Engineer: The target is the putative catalytic core domain of a MazG NTP pyrophosphohydrolase from a marine sediment metagenome.

Target sequence: MDGYILQALQDERERQDVKWGANRYLAQETWLTILMEEVGETAKAALEDDPSGYAEELVQVAAVAIAALESHRAGPPSLPRHGEWPECAEQSPPH

Starting binder: SAMLEFAKNPNSEEALIEFLKKHAEDFSYTFEFLVRFDSDKEAVFDSLFQLYKTIISAALINEFGIDPKKVDRLFSEMRKYLEKKHLQ

Modelled complex:
Amino acid sequence: MDGYILQALQDERERQDVKWGANRYLAQETWLTILMEEVGETAKAALEDDPSGYAEELVQVAAVAIAALESHRAGPPSLPRHGEWPECAEQSPPH
Amino acid sequence: SAMLEFAKNPNSEEALIEFLKKHAEDFSYTFEFLVRFDSDKEAVFDSLFQLYKTIISAALINEFGIDPKKVDRLFSEMRKYLEKKHLQ
Repeated sequence: MDGYILQALQDERERQDVKWGANRYLAQETWLTILMEEVGETAKAALEDDPSGYAEELVQVAAVAIAALESHRAGPPSLPRHGEWPECAEQSPPH
Repeated sequence: SAMLEFAKNPNSEEALIEFLKKHAEDFSYTFEFLVRFDSDKEAVFDSLFQLYKTIISAALINEFGIDPKKVDRLFSEMRKYLEKKHLQ
């Protein structure tokens, strides 16, 4: 993979994780919805003849696809067992 | 992401409408791009709208528990708006 593209992808992955949280688990249809949003923005850049914007949106498409794949590989959060998934501490803040 | 913004306040009617407006905008860009390469505008519209409705409805119903009848009515309204914008 081109080193420039890899760096851009890593930067976008970090930006999304800062904004939305790392290790997001979502259903397949929810990830597909997010991916369609990025495809729409990519189409917008193409229609506007904006080659920089087109490249930036493609990086976002790729970053979302990777996040979706990570979510799929990790599977749904499970109840805590042997510390494998510390979800309960993060998902249900004290009331 | 419009979906992730909606997720912050999923019980808000305003947030739901904003989310659907963003997706109508994304649909419009994708549709306009696609019809550069396919002269059958009605076929492109029907296929793309069905894709959007199917995937987004599943997310709204399954992830957020929104009433399927409400989702169907909102997409019916979105279709009429988009048909007027792109096919008339």

Analyst: All structures and binding effects here are computed predictions, not measurements.

Engineer: The first design is L4D+L51N. Binder L4 rests against target W20 and I34, while L51 grazes target M36. What happens?

Analyst: It ranks level with the start, which remains the parent. D4 trades the I34 contact for a salt bridge to target R24, perhaps offset by hydrogen bonds to target E37 disappearing elsewhere.

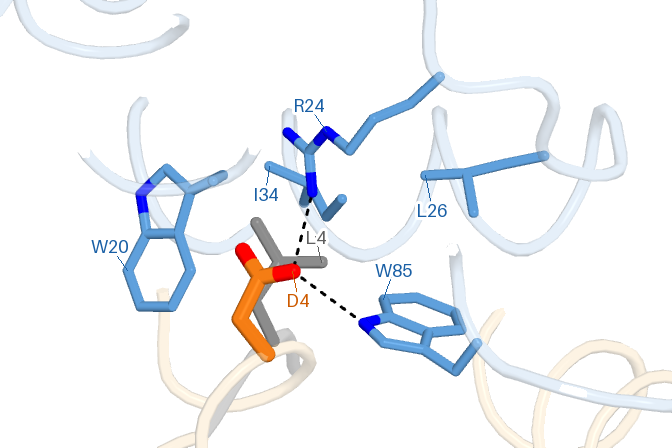
L4D near target W20, R24 and I34, with the old side chain gray, the new one orange and target residues blue. In every panel, a dashed line is a polar contact in that particular model; the text counts only contacts that most of the models share.

Engineer: What about K8R+F33M? Binder K8 skims target W20, and F33 sits against target A43, A46 and L47.

Analyst: Predicted binding is essentially unchanged, so neither edit stays. R8 lies against W20 and hydrogen-bonds to the target's K19 backbone, while M33 loses A46.

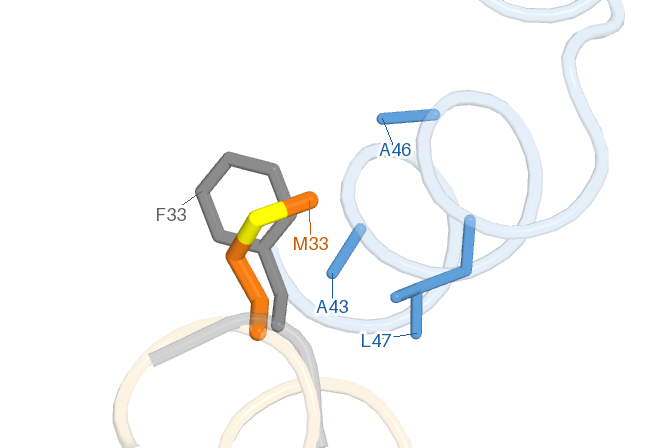
F33M beside target A43, A46 and L47.

Engineer: In E5D+K8M+L51F, binder E5 leans on target W20, K8 brushes it, and L51 hardly reaches target M36.

Analyst: The predicted effect is neutral, and the parent stands. D5 hydrogen-bonds to W20 and F51 settles against M36, without evident benefit.

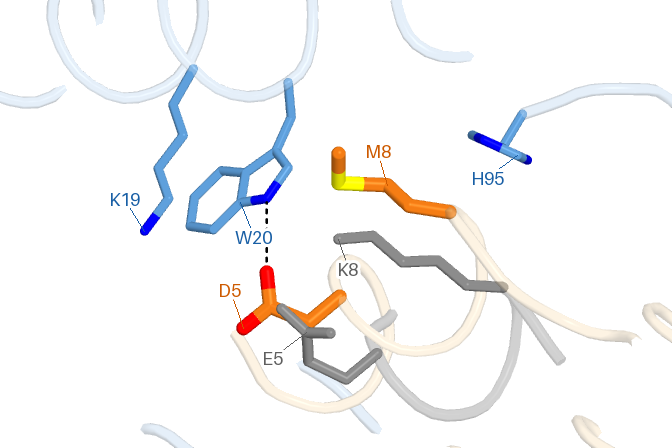
E5D+K8M near target K19 and W20.

Engineer: And D26S+E32S+Y52F? Binder D26 lies on target G40, near the like-charged E41. Binder E32 and Y52 meet target L47 and M36, respectively.

Analyst: It ranks about the same and is set aside. S26 sheds the charge and hydrogen-bonds to the M36 backbone, but bonds to target E37 are lost elsewhere. The other two keep their partners.

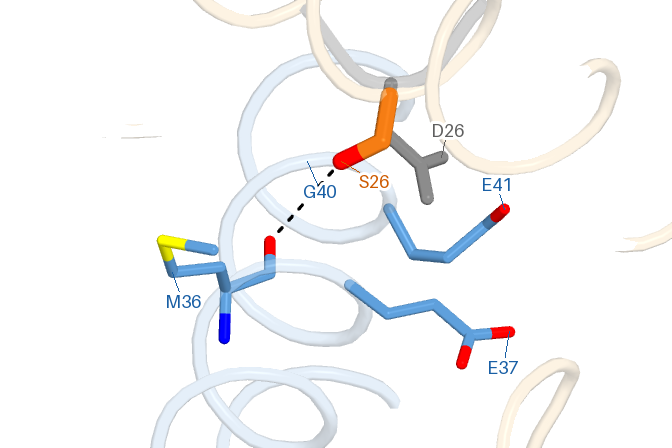
D26S among target M36, E37, G40 and E41.

Engineer: L4F+Y52L changes the binder residues touching target W20 and I34, and target M36, respectively.

Analyst: By the model, it is about as likely to bind, so the parent stays. F4 also reaches target R24, L26 and W85, and L52 still meets M36. Lost hydrogen bonds to target E37 may cancel any gain.

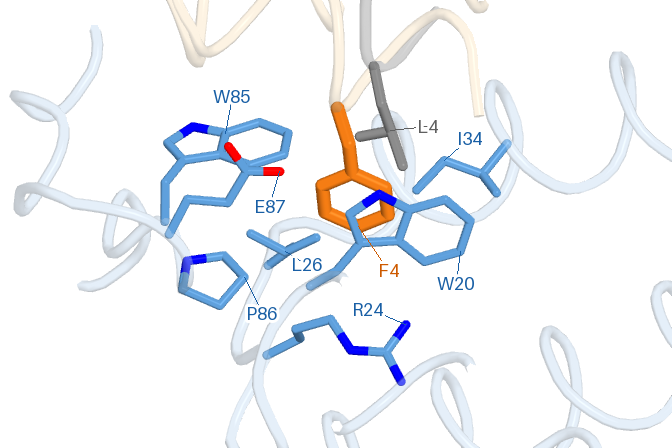
L4F with target W20, R24, L26, I34 and W85.

Engineer: How about T30V+Q50E? Binder T30 grazes target V39, G40 and A43, and Q50 has no lasting contact.

Analyst: The ranking holds, as does the parent. Both new residues remain peripheral, which probably explains it.

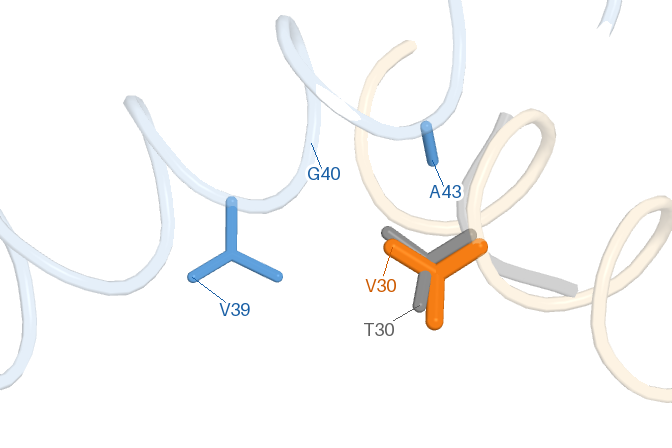
T30V near target V39, G40 and A43.

Engineer: Next is K8R+A59S. Binder K8 skims target W20, and A59 rests on target E29.

Analyst: This ranks higher and becomes the parent. R8 again engages W20 and the target's K19 backbone, while S59 adds packing and a hydrogen bond with target T30. K8R brought no gain alongside F33M, which hints at the serine's hydroxyl, though neither edit is isolated.

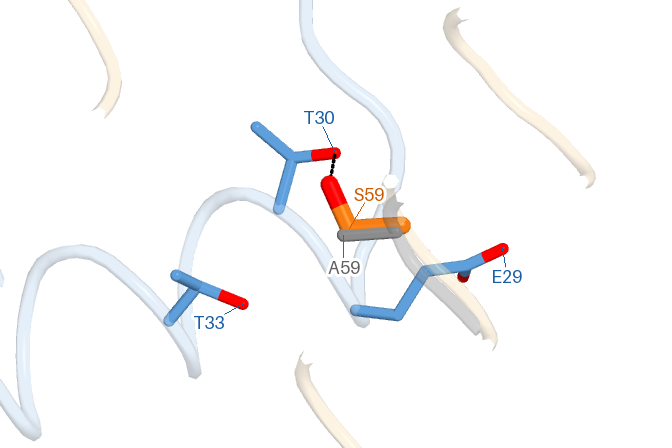
A59S beside target E29, T30 and T33.

Engineer: What does L4F+E32D do? Binder L4 contacts target W20 and I34, and E32 contacts target L47.

Analyst: Predicted binding hardly moves, and the edits are dropped. F4 spreads onto target R24 and L26, and D32 keeps L47. Again, a wider footprint brings no evident reward.

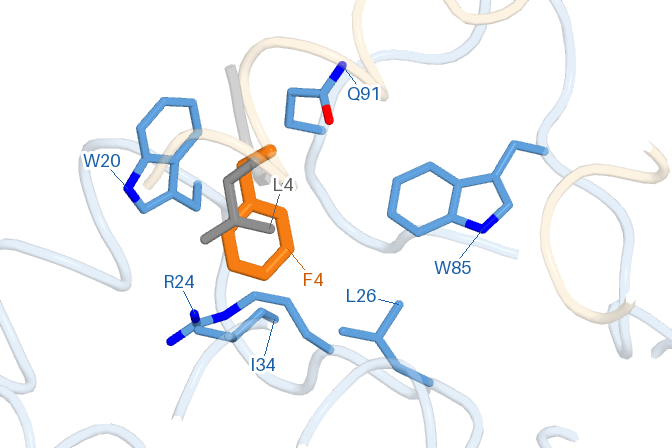
L4F with target W20, R24, L26 and I34.

Engineer: N62G replaces a binder asparagine that hydrogen-bonds to target E29.

Analyst: It ranks alongside the parent, which stays. G62 makes no steady contact, so that bond appears dispensable.

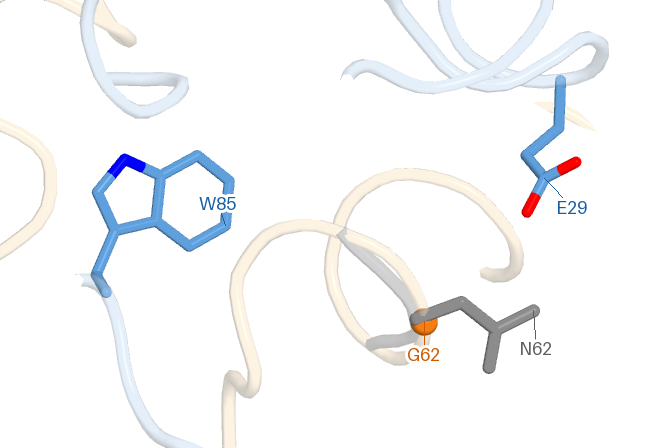
N62G near target E29 and W85.

Engineer: And N62L, at that same partner of target E29?

Analyst: That is predicted to impair binding and is discarded. L62 only brushes E29, and binder E63 loses target L26. Since glycine is tolerated, the likely problem is hydrophobic bulk beside a carboxylate, rather than the missing bond.

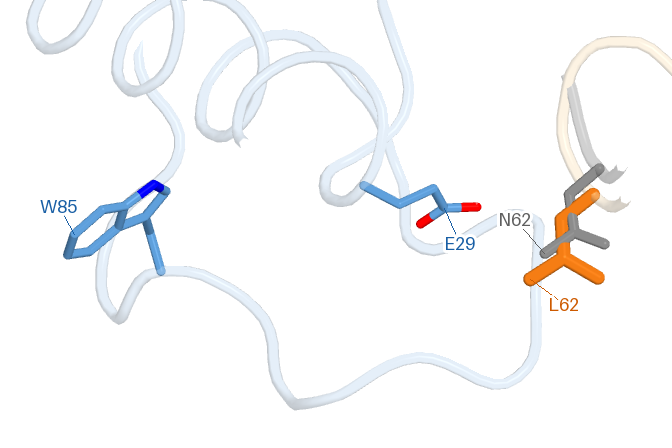
N62L near target E29 and W85.

Engineer: Now D26Y. In this parent, binder D26 touches target E37 and sits near the like-charged E41.

Analyst: The predicted effect is positive, making this the parent. Y26 lies across target E37, G40 and E41. Removing repulsion may help, but the design containing S26 did that without gain, so the ring's broad packing probably matters too.

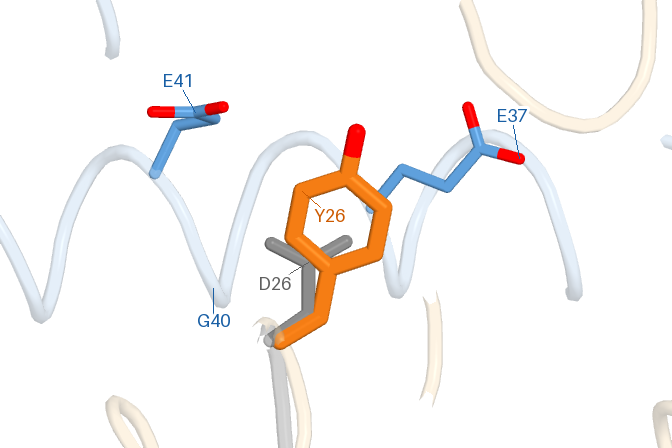
D26Y against target E37, G40 and E41.

Engineer: What of E32K+L51M+I66V? Binder E32 touches target L47, while L51 and I66 have no steady partner here.

Analyst: The model finds it more likely to bind, and all three carry forward. M51 reaches target M36, K32 keeps L47, and V66 stays out of contact. Flexible methionine may fit M36 well, and lysine may suit this acidic target, but the credit cannot be divided.

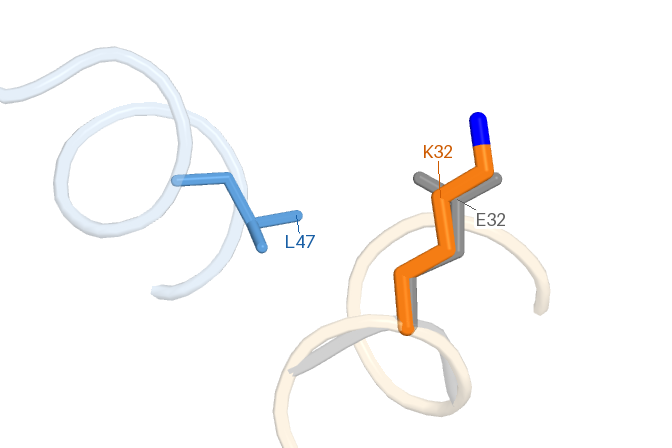
E32K beside target L47.

Engineer: Consider M3Y+F33L. Binder M3 packs against target T30, T33 and I34, with a backbone hydrogen bond to E37. Binder F33 covers target A43, A46 and L47.

Analyst: It ranks lower, so the parent stays. L33 keeps those partners, but Y3 swaps target T33 for L26. Binder L4 loses I34 and R8 loses target W20, suggesting the ring unsettles the first helix, though F33L may contribute.

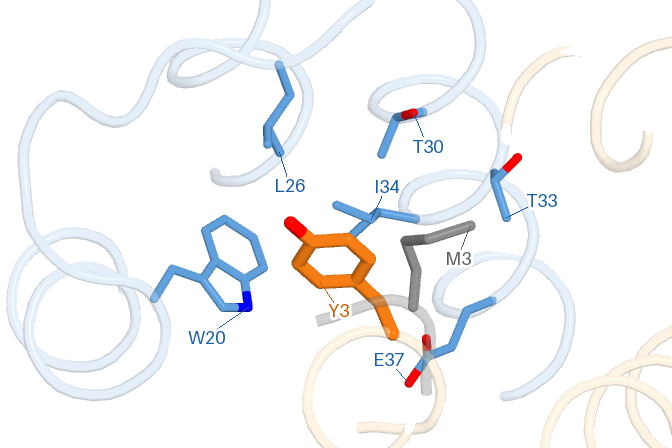
M3Y among target L26, T30, T33, I34 and E37.

Engineer: E42K reverses the charge of a binder residue with no stable target contact.

Analyst: The predicted effect is negligible, and the edit is left out. K42 also touches nothing steadily, so positive charge this far away seems unhelpful.

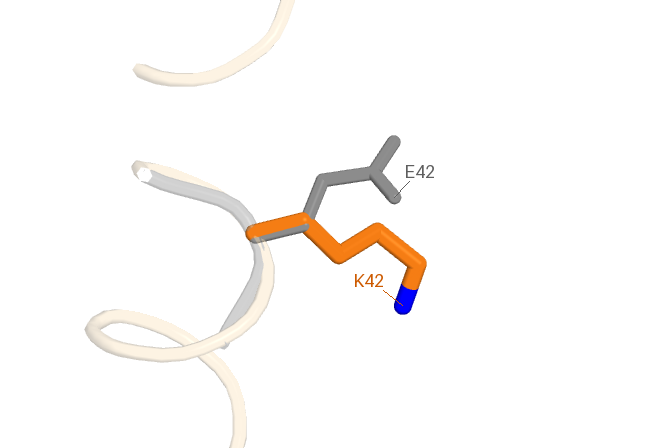
E42K, with no target residue close enough to draw.

Engineer: How does M3L+E63D fare? Binder M3 sits on target T30, T33 and I34. Binder E63 touches target L26 and hydrogen-bonds to T30 and the A27 backbone.

Analyst: It is less likely to bind, by the model, and is not kept. L3 preserves methionine's contacts, whereas D63 retains only the T30 bond. Aspartate is plausibly too short to reach the target loop, although the edits are not separated.

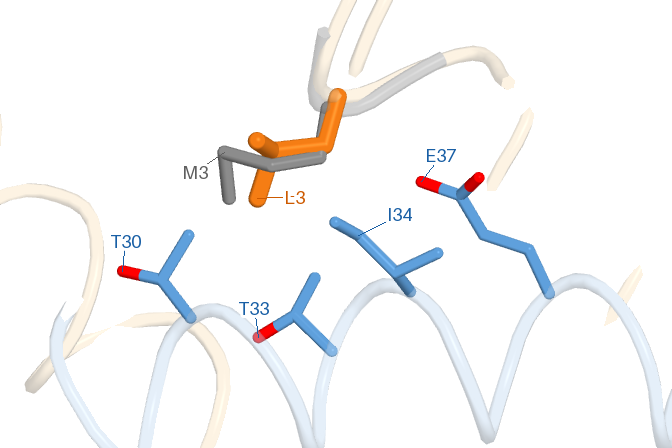
M3L with target T30, T33, I34 and E37.

Engineer: In N11G+H23E, binder N11 has no regular partner, while H23 touches and hydrogen-bonds to target E37.

Analyst: The pair is predicted to improve binding and gives the new parent. The contacts do not explain why: E23 loses the bond and puts like charge beside E37, and G11 stays off the target. Binder F64 does gain target T30, and glycine might ease its loop's geometry.

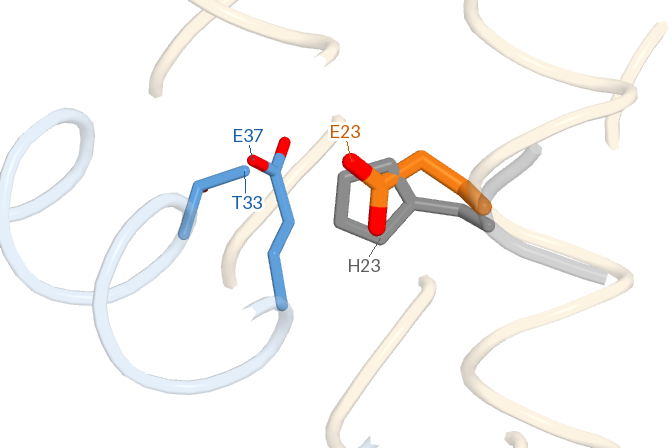
H23E near target T33 and E37.

Engineer: What about S59T? Binder S59 nestles against target E29 and T30, hydrogen-bonding to the latter.

Analyst: The predicted effect is negative, so serine stays. T59 bonds instead to target T33 and the E29 backbone, while binder I56 and E63 lose packing. The extra methyl probably crowds a snug site.

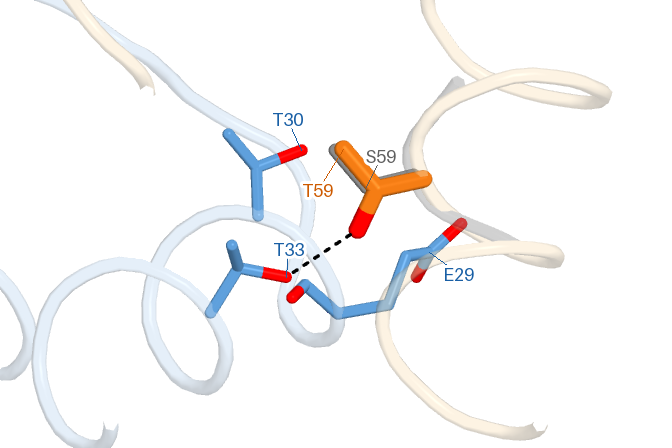
S59T beside target E29, T30 and T33.

Engineer: And M3Y+L4M+E23H? Binder M3 meets target T30, T33 and I34, L4 meets target W20 and I34, and E23 lies against target E37.

Analyst: It ranks far lower and is dropped. Y3 again trades T33 for target L26, M4 leaves I34 for target K19, and binder R8 loses both K19 and W20. H23 touches E37 without regaining its hydrogen bond. A displaced first helix is a plausible cause, but no single edit can be blamed.

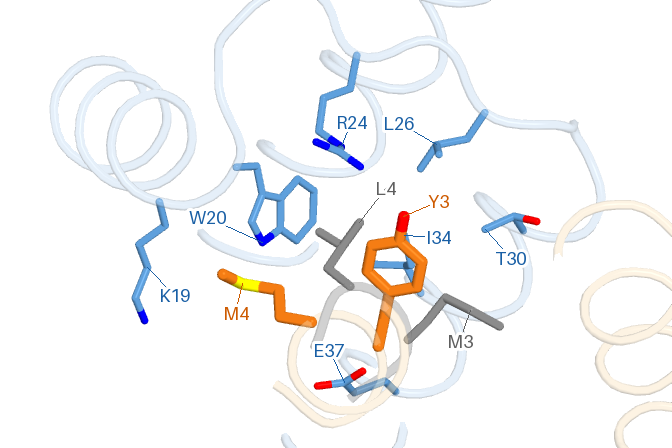
M3Y+L4M near target K19, W20, L26, T30 and I34.

Engineer: Which design is best overall?

Analyst: The one carrying K8R+N11G+H23E+D26Y+E32K+L51M+A59S+I66V. It ranks far higher than the start, with a confidently predicted interface.

Final binder: SAMLEFARNPGSEEALIEFLKKEAEYFSYTFKFLVRFDSDKEAVFDSLFQMYKTIISASLINEFGVDPKKVDRLFSEMRKYLEKKHLQ

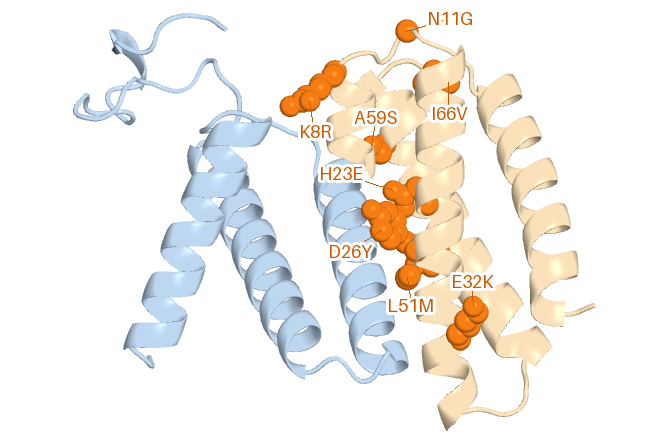
The final complex, with the target pale blue, the binder pale orange and side chains that differ from the start as orange spheres.

Engineer: So what does this target want from a binder?

Analyst: The predictions favor a first helix with flexible M3 and aliphatic L4 against target I34, R8 by target W20, and the binder's N-terminus hydrogen-bonded to target E37. On the second helix, they favor an aromatic residue at binder position 26, over target E37 and E41, with Y29 and F33 covering target L47.

On the third, binder M51, Y52, I55 and I56 give target M36 hydrophobic surroundings. Small, polar S59 and long E63 hydrogen-bond to target T30, with E63 also reaching the target's A27 backbone.

The predictions argue against threonine at binder position 59 and leucine at 62. Less certainly, since these came with other edits, they disfavor tyrosine at 3 and aspartate at 63. Added contacts alone often leave predicted binding unchanged, so preserving the neighbors' fit appears to matter as well.